# A nanobody against a DUF493 protein, mutation by mutation

The starting design was a 116-residue nanobody (VHH) directed at a DUF493 domain-containing protein from Sporocytophaga. All structures and effects described here were computed, not measured, with each effect resting on how a predicted interface scored.

Target sequence: MEDKKFKGLQERLEKLSWPSIYMFKFIVPTEKEKELVDIFEGRITEKKYSQKGNYVSVTSTFAVESGDSVLHYYKEASKIEGVVAL

Starting nanobody: EVKLVESGGGLVQPGGSLRLSCAASGSVFLMVRMGWYRQTPGKQRDLVADITSSGGTRYGDSVKGRFTISRDNTKNTVYLQMNSLKPEDTAVYYCYGLDAFINDYWGQGTQVTVSS

Residues are numbered sequentially along each chain, not by an antibody scheme. The nanobody lay across the target's strands and neighbouring loops, with several side chains gathered around target Y55. Binder R33, Y96 and L98 pressed against that tyrosine, while binder Y37 and D50 formed hydrogen bonds to it. In CDR3, I102 rested on target residues 48–50 and 55–57. In CDR2, R58 reached target E31 in a helix, and binder V32 and T52 leaned on target V84.

Each step mutated the incumbent, meaning the best design up to that point, and mutations were carried forward only if the variant scored above it.

Step 1. I102T, in CDR3, brought a large predicted loss. The isoleucine had lain against target K48, Y49, S50, Y55, V56 and S57, whereas the threonine variant could not be placed reliably on the target. Threonine keeps the branched shape but is shorter and carries a hydroxyl, so it probably offered too little nonpolar surface to cover this patch. The starting design remained the incumbent.

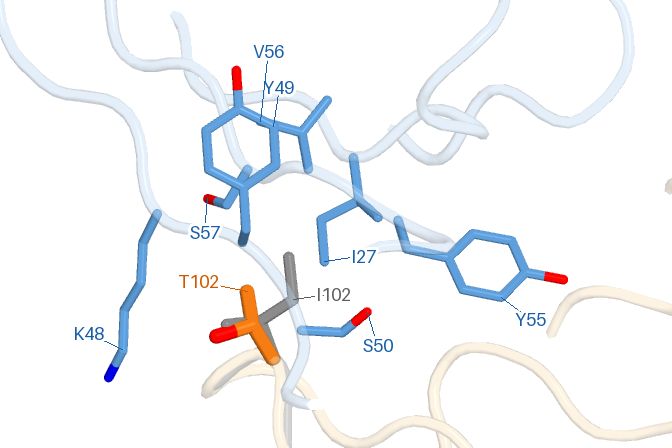
I102T laid onto the earlier design's pose, with the old side chain in gray, the new one in orange, and target residues including K48, Y55 and S57 in blue. The close-ups each come from a single predicted structure, whose polar contacts are dashed; only those that persist from model to model count as bonds in the text.

Step 2. The CDR2 pair D50Y/R58Y scored far below the incumbent and was discarded. Both original residues had hydrogen-bonded to target Y55, and R58 had also formed a salt bridge with target E31 while lying along P29, E81 and G82. No dependable binding arrangement emerged for the variant. Lost charge and crowding by two rings were both plausible causes, and this step could not separate them.

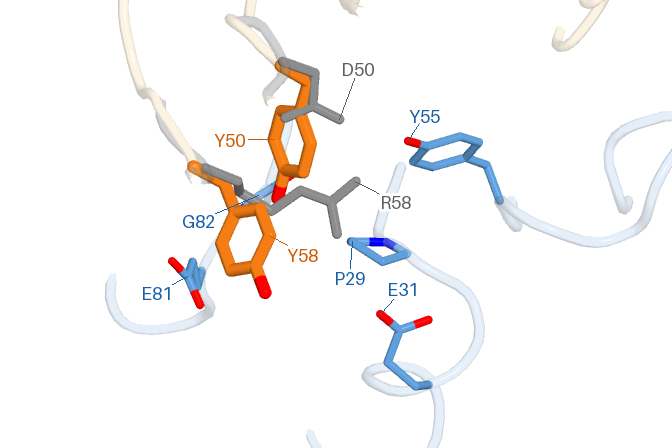
D50Y/R58Y laid onto the earlier design's pose, beside target P29, E31, Y55, E81 and G82.

Step 3. With Y96W, at the base of CDR3, predicted affinity was much lower. The tyrosine had rested against target Y55, but with tryptophan the complex was too uncertain for contacts to be assigned. The larger indole may not have fitted among the side chains already surrounding Y55. The incumbent kept its tyrosine.

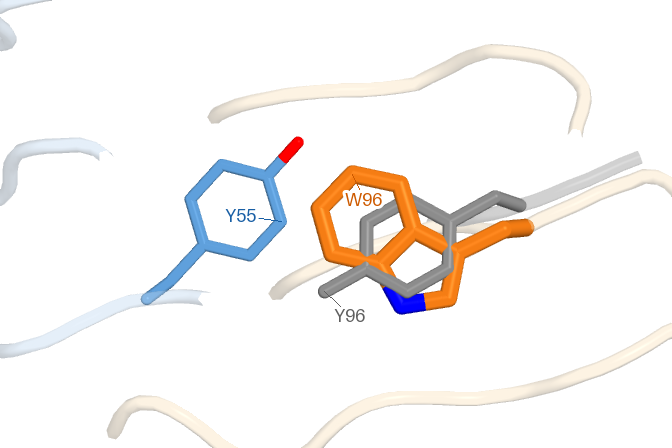
Y96W next to target Y55.

Step 4. R33I, in CDR1, gave a predicted gain and entered the incumbent. The arginine had contacted target Y55 and G82 and formed a hydrogen bond to the G82 backbone. Isoleucine gave up G82, kept Y55 and added V84, while binder L98 and I102 both came into contact with target I27. A compact hydrophobic residue seems to have suited the space between an aromatic ring and a valine well enough to outweigh the lost hydrogen bond.

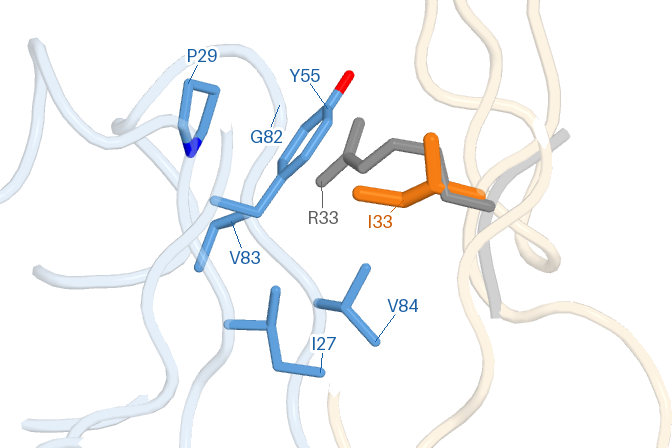
R33I among target I27, P29, Y55, G82, V83 and V84.

Step 5. The CDR2 variant R58L was predicted to bind far worse and was not kept. Leucine held on to target E81 but lost P29, G82, the hydrogen bond to Y55 and the salt bridge with E31. Elsewhere, binder D104 gained contact with target Q51, including a hydrogen bond to its backbone, and binder I102 parted from target I27. Unlike the arginine at 33, this one had an acidic partner, which probably explains why a similar swap fared so differently.

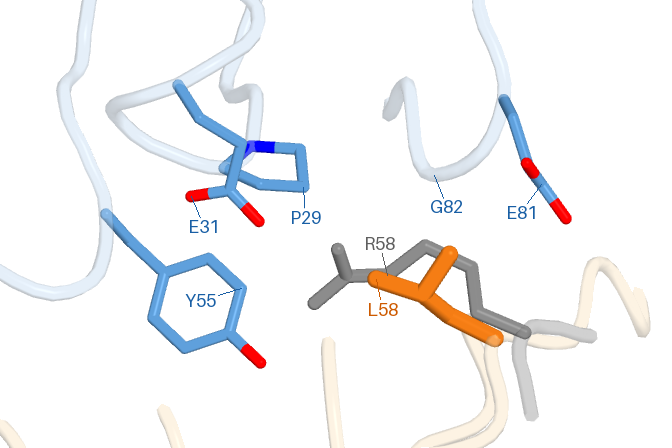
R58L with target P29, E31, Y55, E81 and G82.

Step 6. A100W, in CDR3, scored below the incumbent, so the alanine stayed. It had only grazed target I27 and L86, whereas tryptophan lay against V84 and L86. Binder D104 also picked up target K52, but binder L98 lost target I27. The big ring may have won its contacts at the cost of how the rest of CDR3 sat, a reminder that added contacts need not improve an interface.

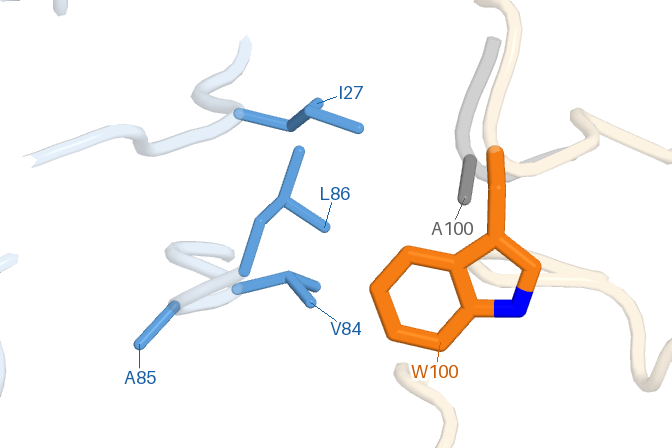
A100W near target I27, V84, A85 and L86.

Step 7. R58F lowered predicted affinity sharply and was rejected. In place of the arginine's salt bridge, hydrogen bond and packing, phenylalanine merely brushed target E81. Binder I33 lost target V84 and binder L98 lost target I27, although binder D104 gained a hydrogen bond to the backbone of target Q51. A flat, uncharged ring apparently could not stand in for a long side chain with a positive tip.

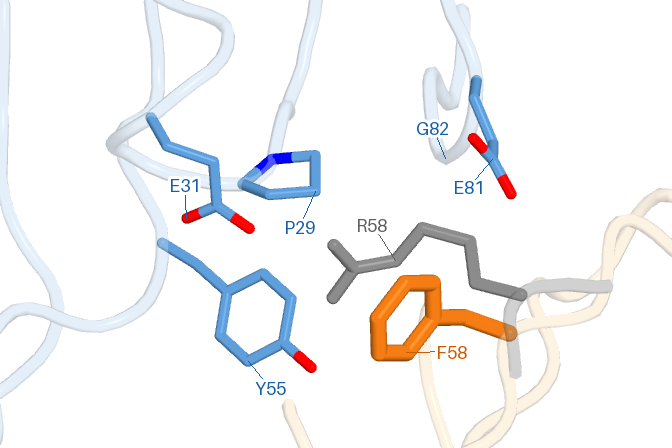
R58F beside target P29, E31, Y55, E81 and G82.

Step 8. V32L/Y96V, in CDR1 and CDR3, scored above the incumbent, and both mutations were carried forward with R33I. Leucine at 32 touched target V84 as valine had, while the new valine at 96 scarcely reached target Y55. Binder Y37 gained target N54, and binder D104 settled against target Q51 and hydrogen-bonded to its backbone. Binder R58 lost its hydrogen bond to Y55. Less bulk at 96 may have let the target's 50–54 loop sit closer, but neither mutation could be credited alone.

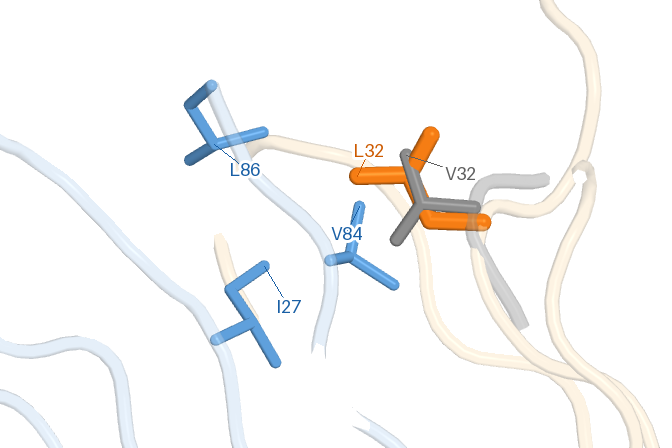
V32L with target I27, V84 and L86.

Step 9. Predicted affinity was higher with L98V, in CDR3, and this variant became the incumbent. Leucine had contacted target I27 and Y55, and valine kept only Y55. The binder's framework residue Y37 now pressed against Y55 as well as hydrogen-bonding to it. Shortening one neighbour possibly allowed the target's tyrosine to nestle more closely against another.

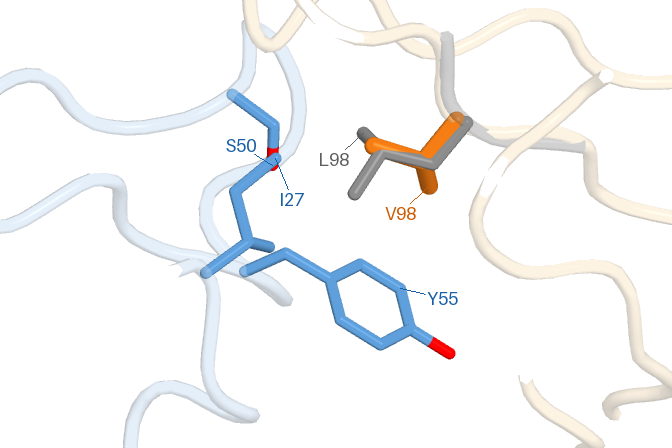
L98V near target I27, S50 and Y55.

Step 10. R58W/F101V, in CDR2 and CDR3, produced a large predicted loss and was set aside. Binder R58 had still been paired with target E31 and lying on P29, E81 and G82, while binder F101 had only skimmed target K48. The variant had no trustworthy placement. Earlier results made the missing arginine the likelier cause, though F101V was not tested separately.

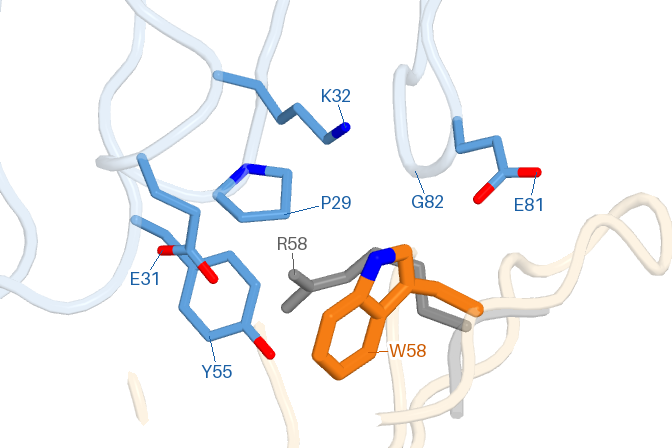
R58W among target P29, E31, K32, Y55, E81 and G82.

Step 11. R58S scored far below the incumbent, which kept its arginine. Serine retained contact with target E81 but not with P29, G82 or E31. A small polar residue had thus fared as poorly as leucine and phenylalanine, so excess bulk or hydrophobicity could not be the shared problem. The simplest inference was that this position needed arginine's reach and positive charge.

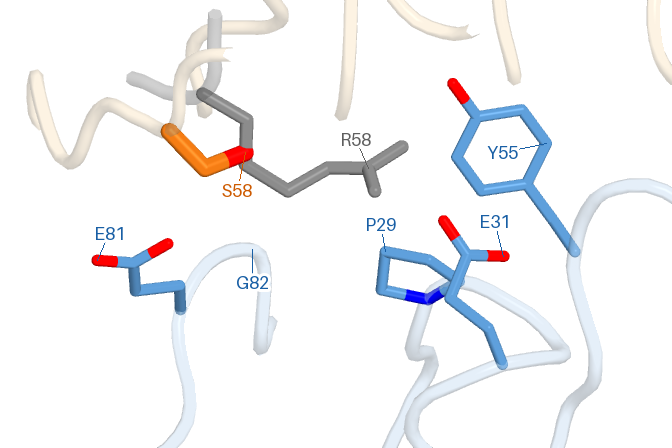
R58S with target P29, E31, Y55, E81 and G82.

Step 12. The CDR3 double mutant A100L/I102Y was predicted to bind much worse and was dropped. Binder A100 had been at the fringe of target I27 and L86, while I102 had been seated on target I27, K48, S50, Y55, V56 and S57. Afterwards the complex could not be modelled with any certainty. Tyrosine may have been too long or too polar for the isoleucine's seat, but the leucine could also have contributed.

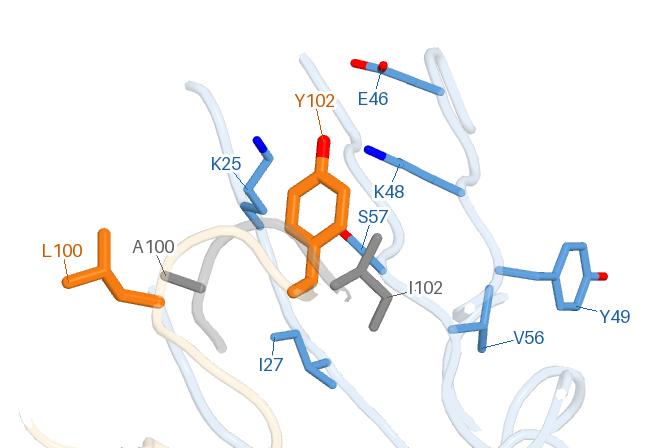
A100L/I102Y with target residues including I27, K48, Y49, V56 and S57.

Step 13. I102L led to a predicted loss, leaving the incumbent unchanged. Leucine touched every target residue that isoleucine had and added Y49, so the contacts did not explain the result. The two side chains match in size and differ in where they branch, which suggests that the site was sensitive to shape as well as hydrophobicity.

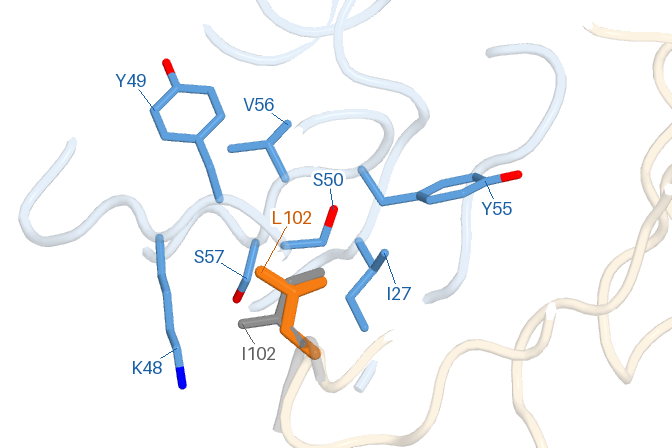
I102L against target I27, K48, Y49, S50, Y55, V56 and S57.

Step 14. With I33L, in CDR1, predicted affinity was lower, and isoleucine was retained. It had spanned target Y55 and V84, whereas leucine contacted only Y55. Moving the branch one carbon outward probably took away the surface that met V84. This fitted step 4, where the lower-scoring arginine had also lacked that contact.

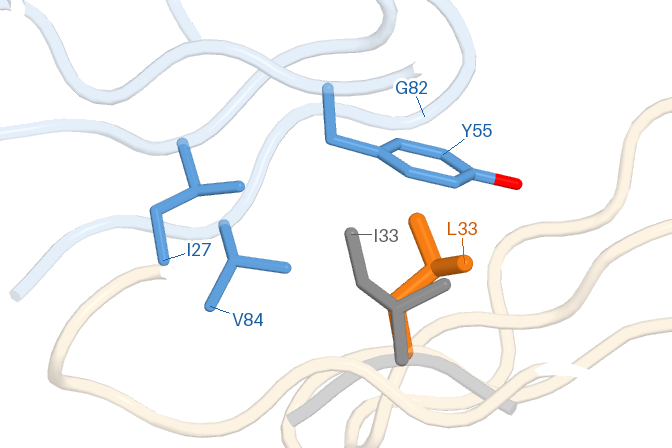
I33L near target I27, Y55, G82 and V84.

Step 15. L32Y, in CDR1, scored about level with the incumbent and was not adopted. Tyrosine kept the leucine's contact with target V84 and extended to L86, while binder I102 gained target Y49. These additions brought no clear benefit, suggesting that position 32 had room for a ring but little use for one.

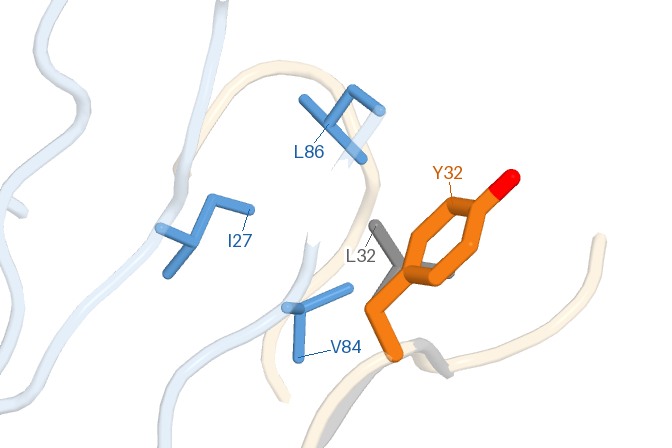
L32Y beside target I27, V84 and L86.

Step 16. A large predicted loss followed L32W/A100W, and neither mutation was kept. Tryptophan at 32 spread from target V84 onto I27 and L86, the residues that binder A100 had grazed, while tryptophan at 100 found no lasting contact. Since W100 had reached V84 and L86 in step 6, the two rings may have competed for one patch. That earlier mutation was also unfavourable alone, so the effect of W32 itself remained unclear.

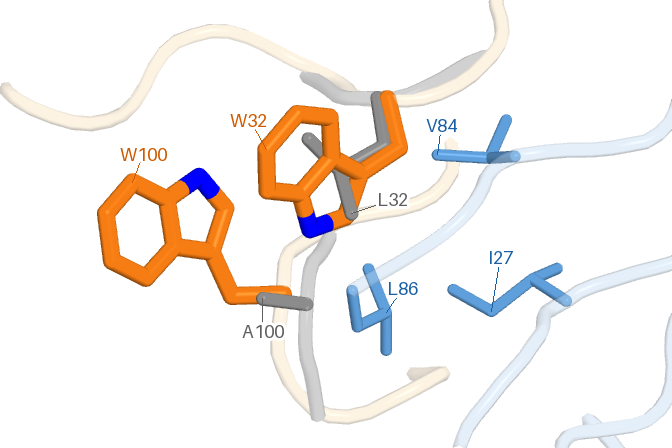
L32W/A100W with target I27, V84 and L86.

Step 17. L32V/I102F was predicted to bind worse and did not replace the incumbent. The restored valine contacted target V84, just as leucine had. Phenylalanine kept the isoleucine's partners and added target Y49, but binder D104 lost its hydrogen bond to target S50. The ring may have nudged CDR3 out of position, although the reversion at 32 could have shared the blame.

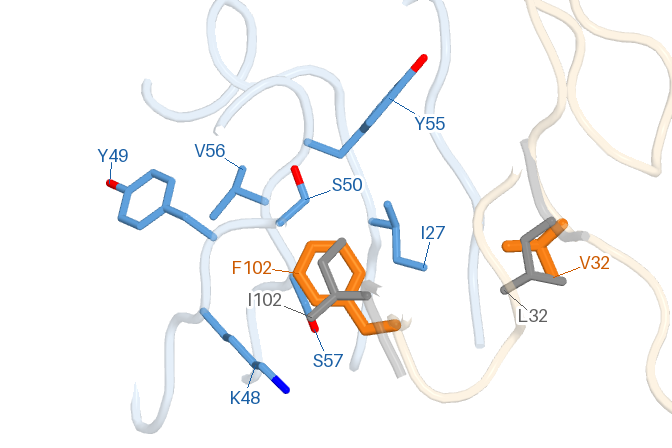
L32V/I102F with target residues including I27, K48, Y49, S50 and Y55.

The best design overall was the incumbent from step 9, carrying V32L/R33I/Y96V/L98V. It scored far above the starting design, and its interface was predicted with confidence.

Final nanobody: EVKLVESGGGLVQPGGSLRLSCAASGSVFLMLIMGWYRQTPGKQRDLVADITSSGGTRYGDSVKGRFTISRDNTKNTVYLQMNSLKPEDTAVYYCVGVDAFINDYWGQGTQVTVSS

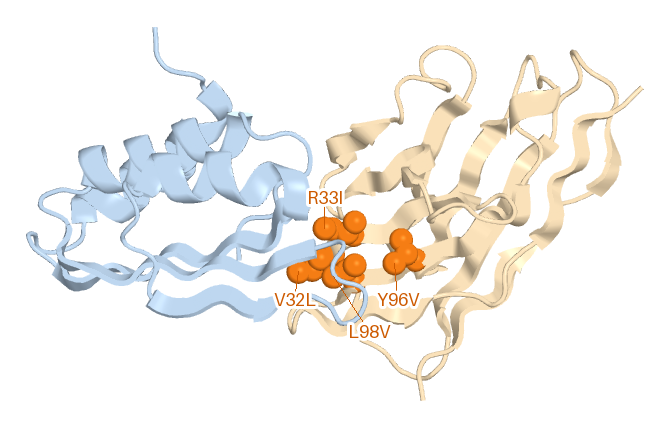
The whole final complex, with the target in pale blue, the binder in pale orange and the side chains that differ from the start as orange spheres.

For this target, the predictions favoured a close, uncrowded fit around its Y55. Binder Y37 and D50 supplied hydrogen bonds, while compact, β-branched I33 and V98 supplied nonpolar packing, with I33 also reaching target V84. Valine at 96 was favoured in combination with leucine at 32. Nearby, binder D104 hydrogen-bonded to the target's S50–K52 stretch, and framework W106 lay against target K52 and N54. Binder R45 sat close to the like-charged K52, a possible repulsion that went untested.

The predictions also favoured keeping two original residues: arginine at binder position 58, paired with target E31, and isoleucine at 102, seated on the target's strands. Every variant that replaced either scored lower, even with a change as mild as I102L. The choices to avoid were an uncharged residue at 58, a polar or differently shaped one at 102, leucine in place of isoleucine at 33, and tryptophan at 96 or 100. Overall, the models preferred well-fitted aliphatic side chains and a preserved salt bridge to added aromatic bulk.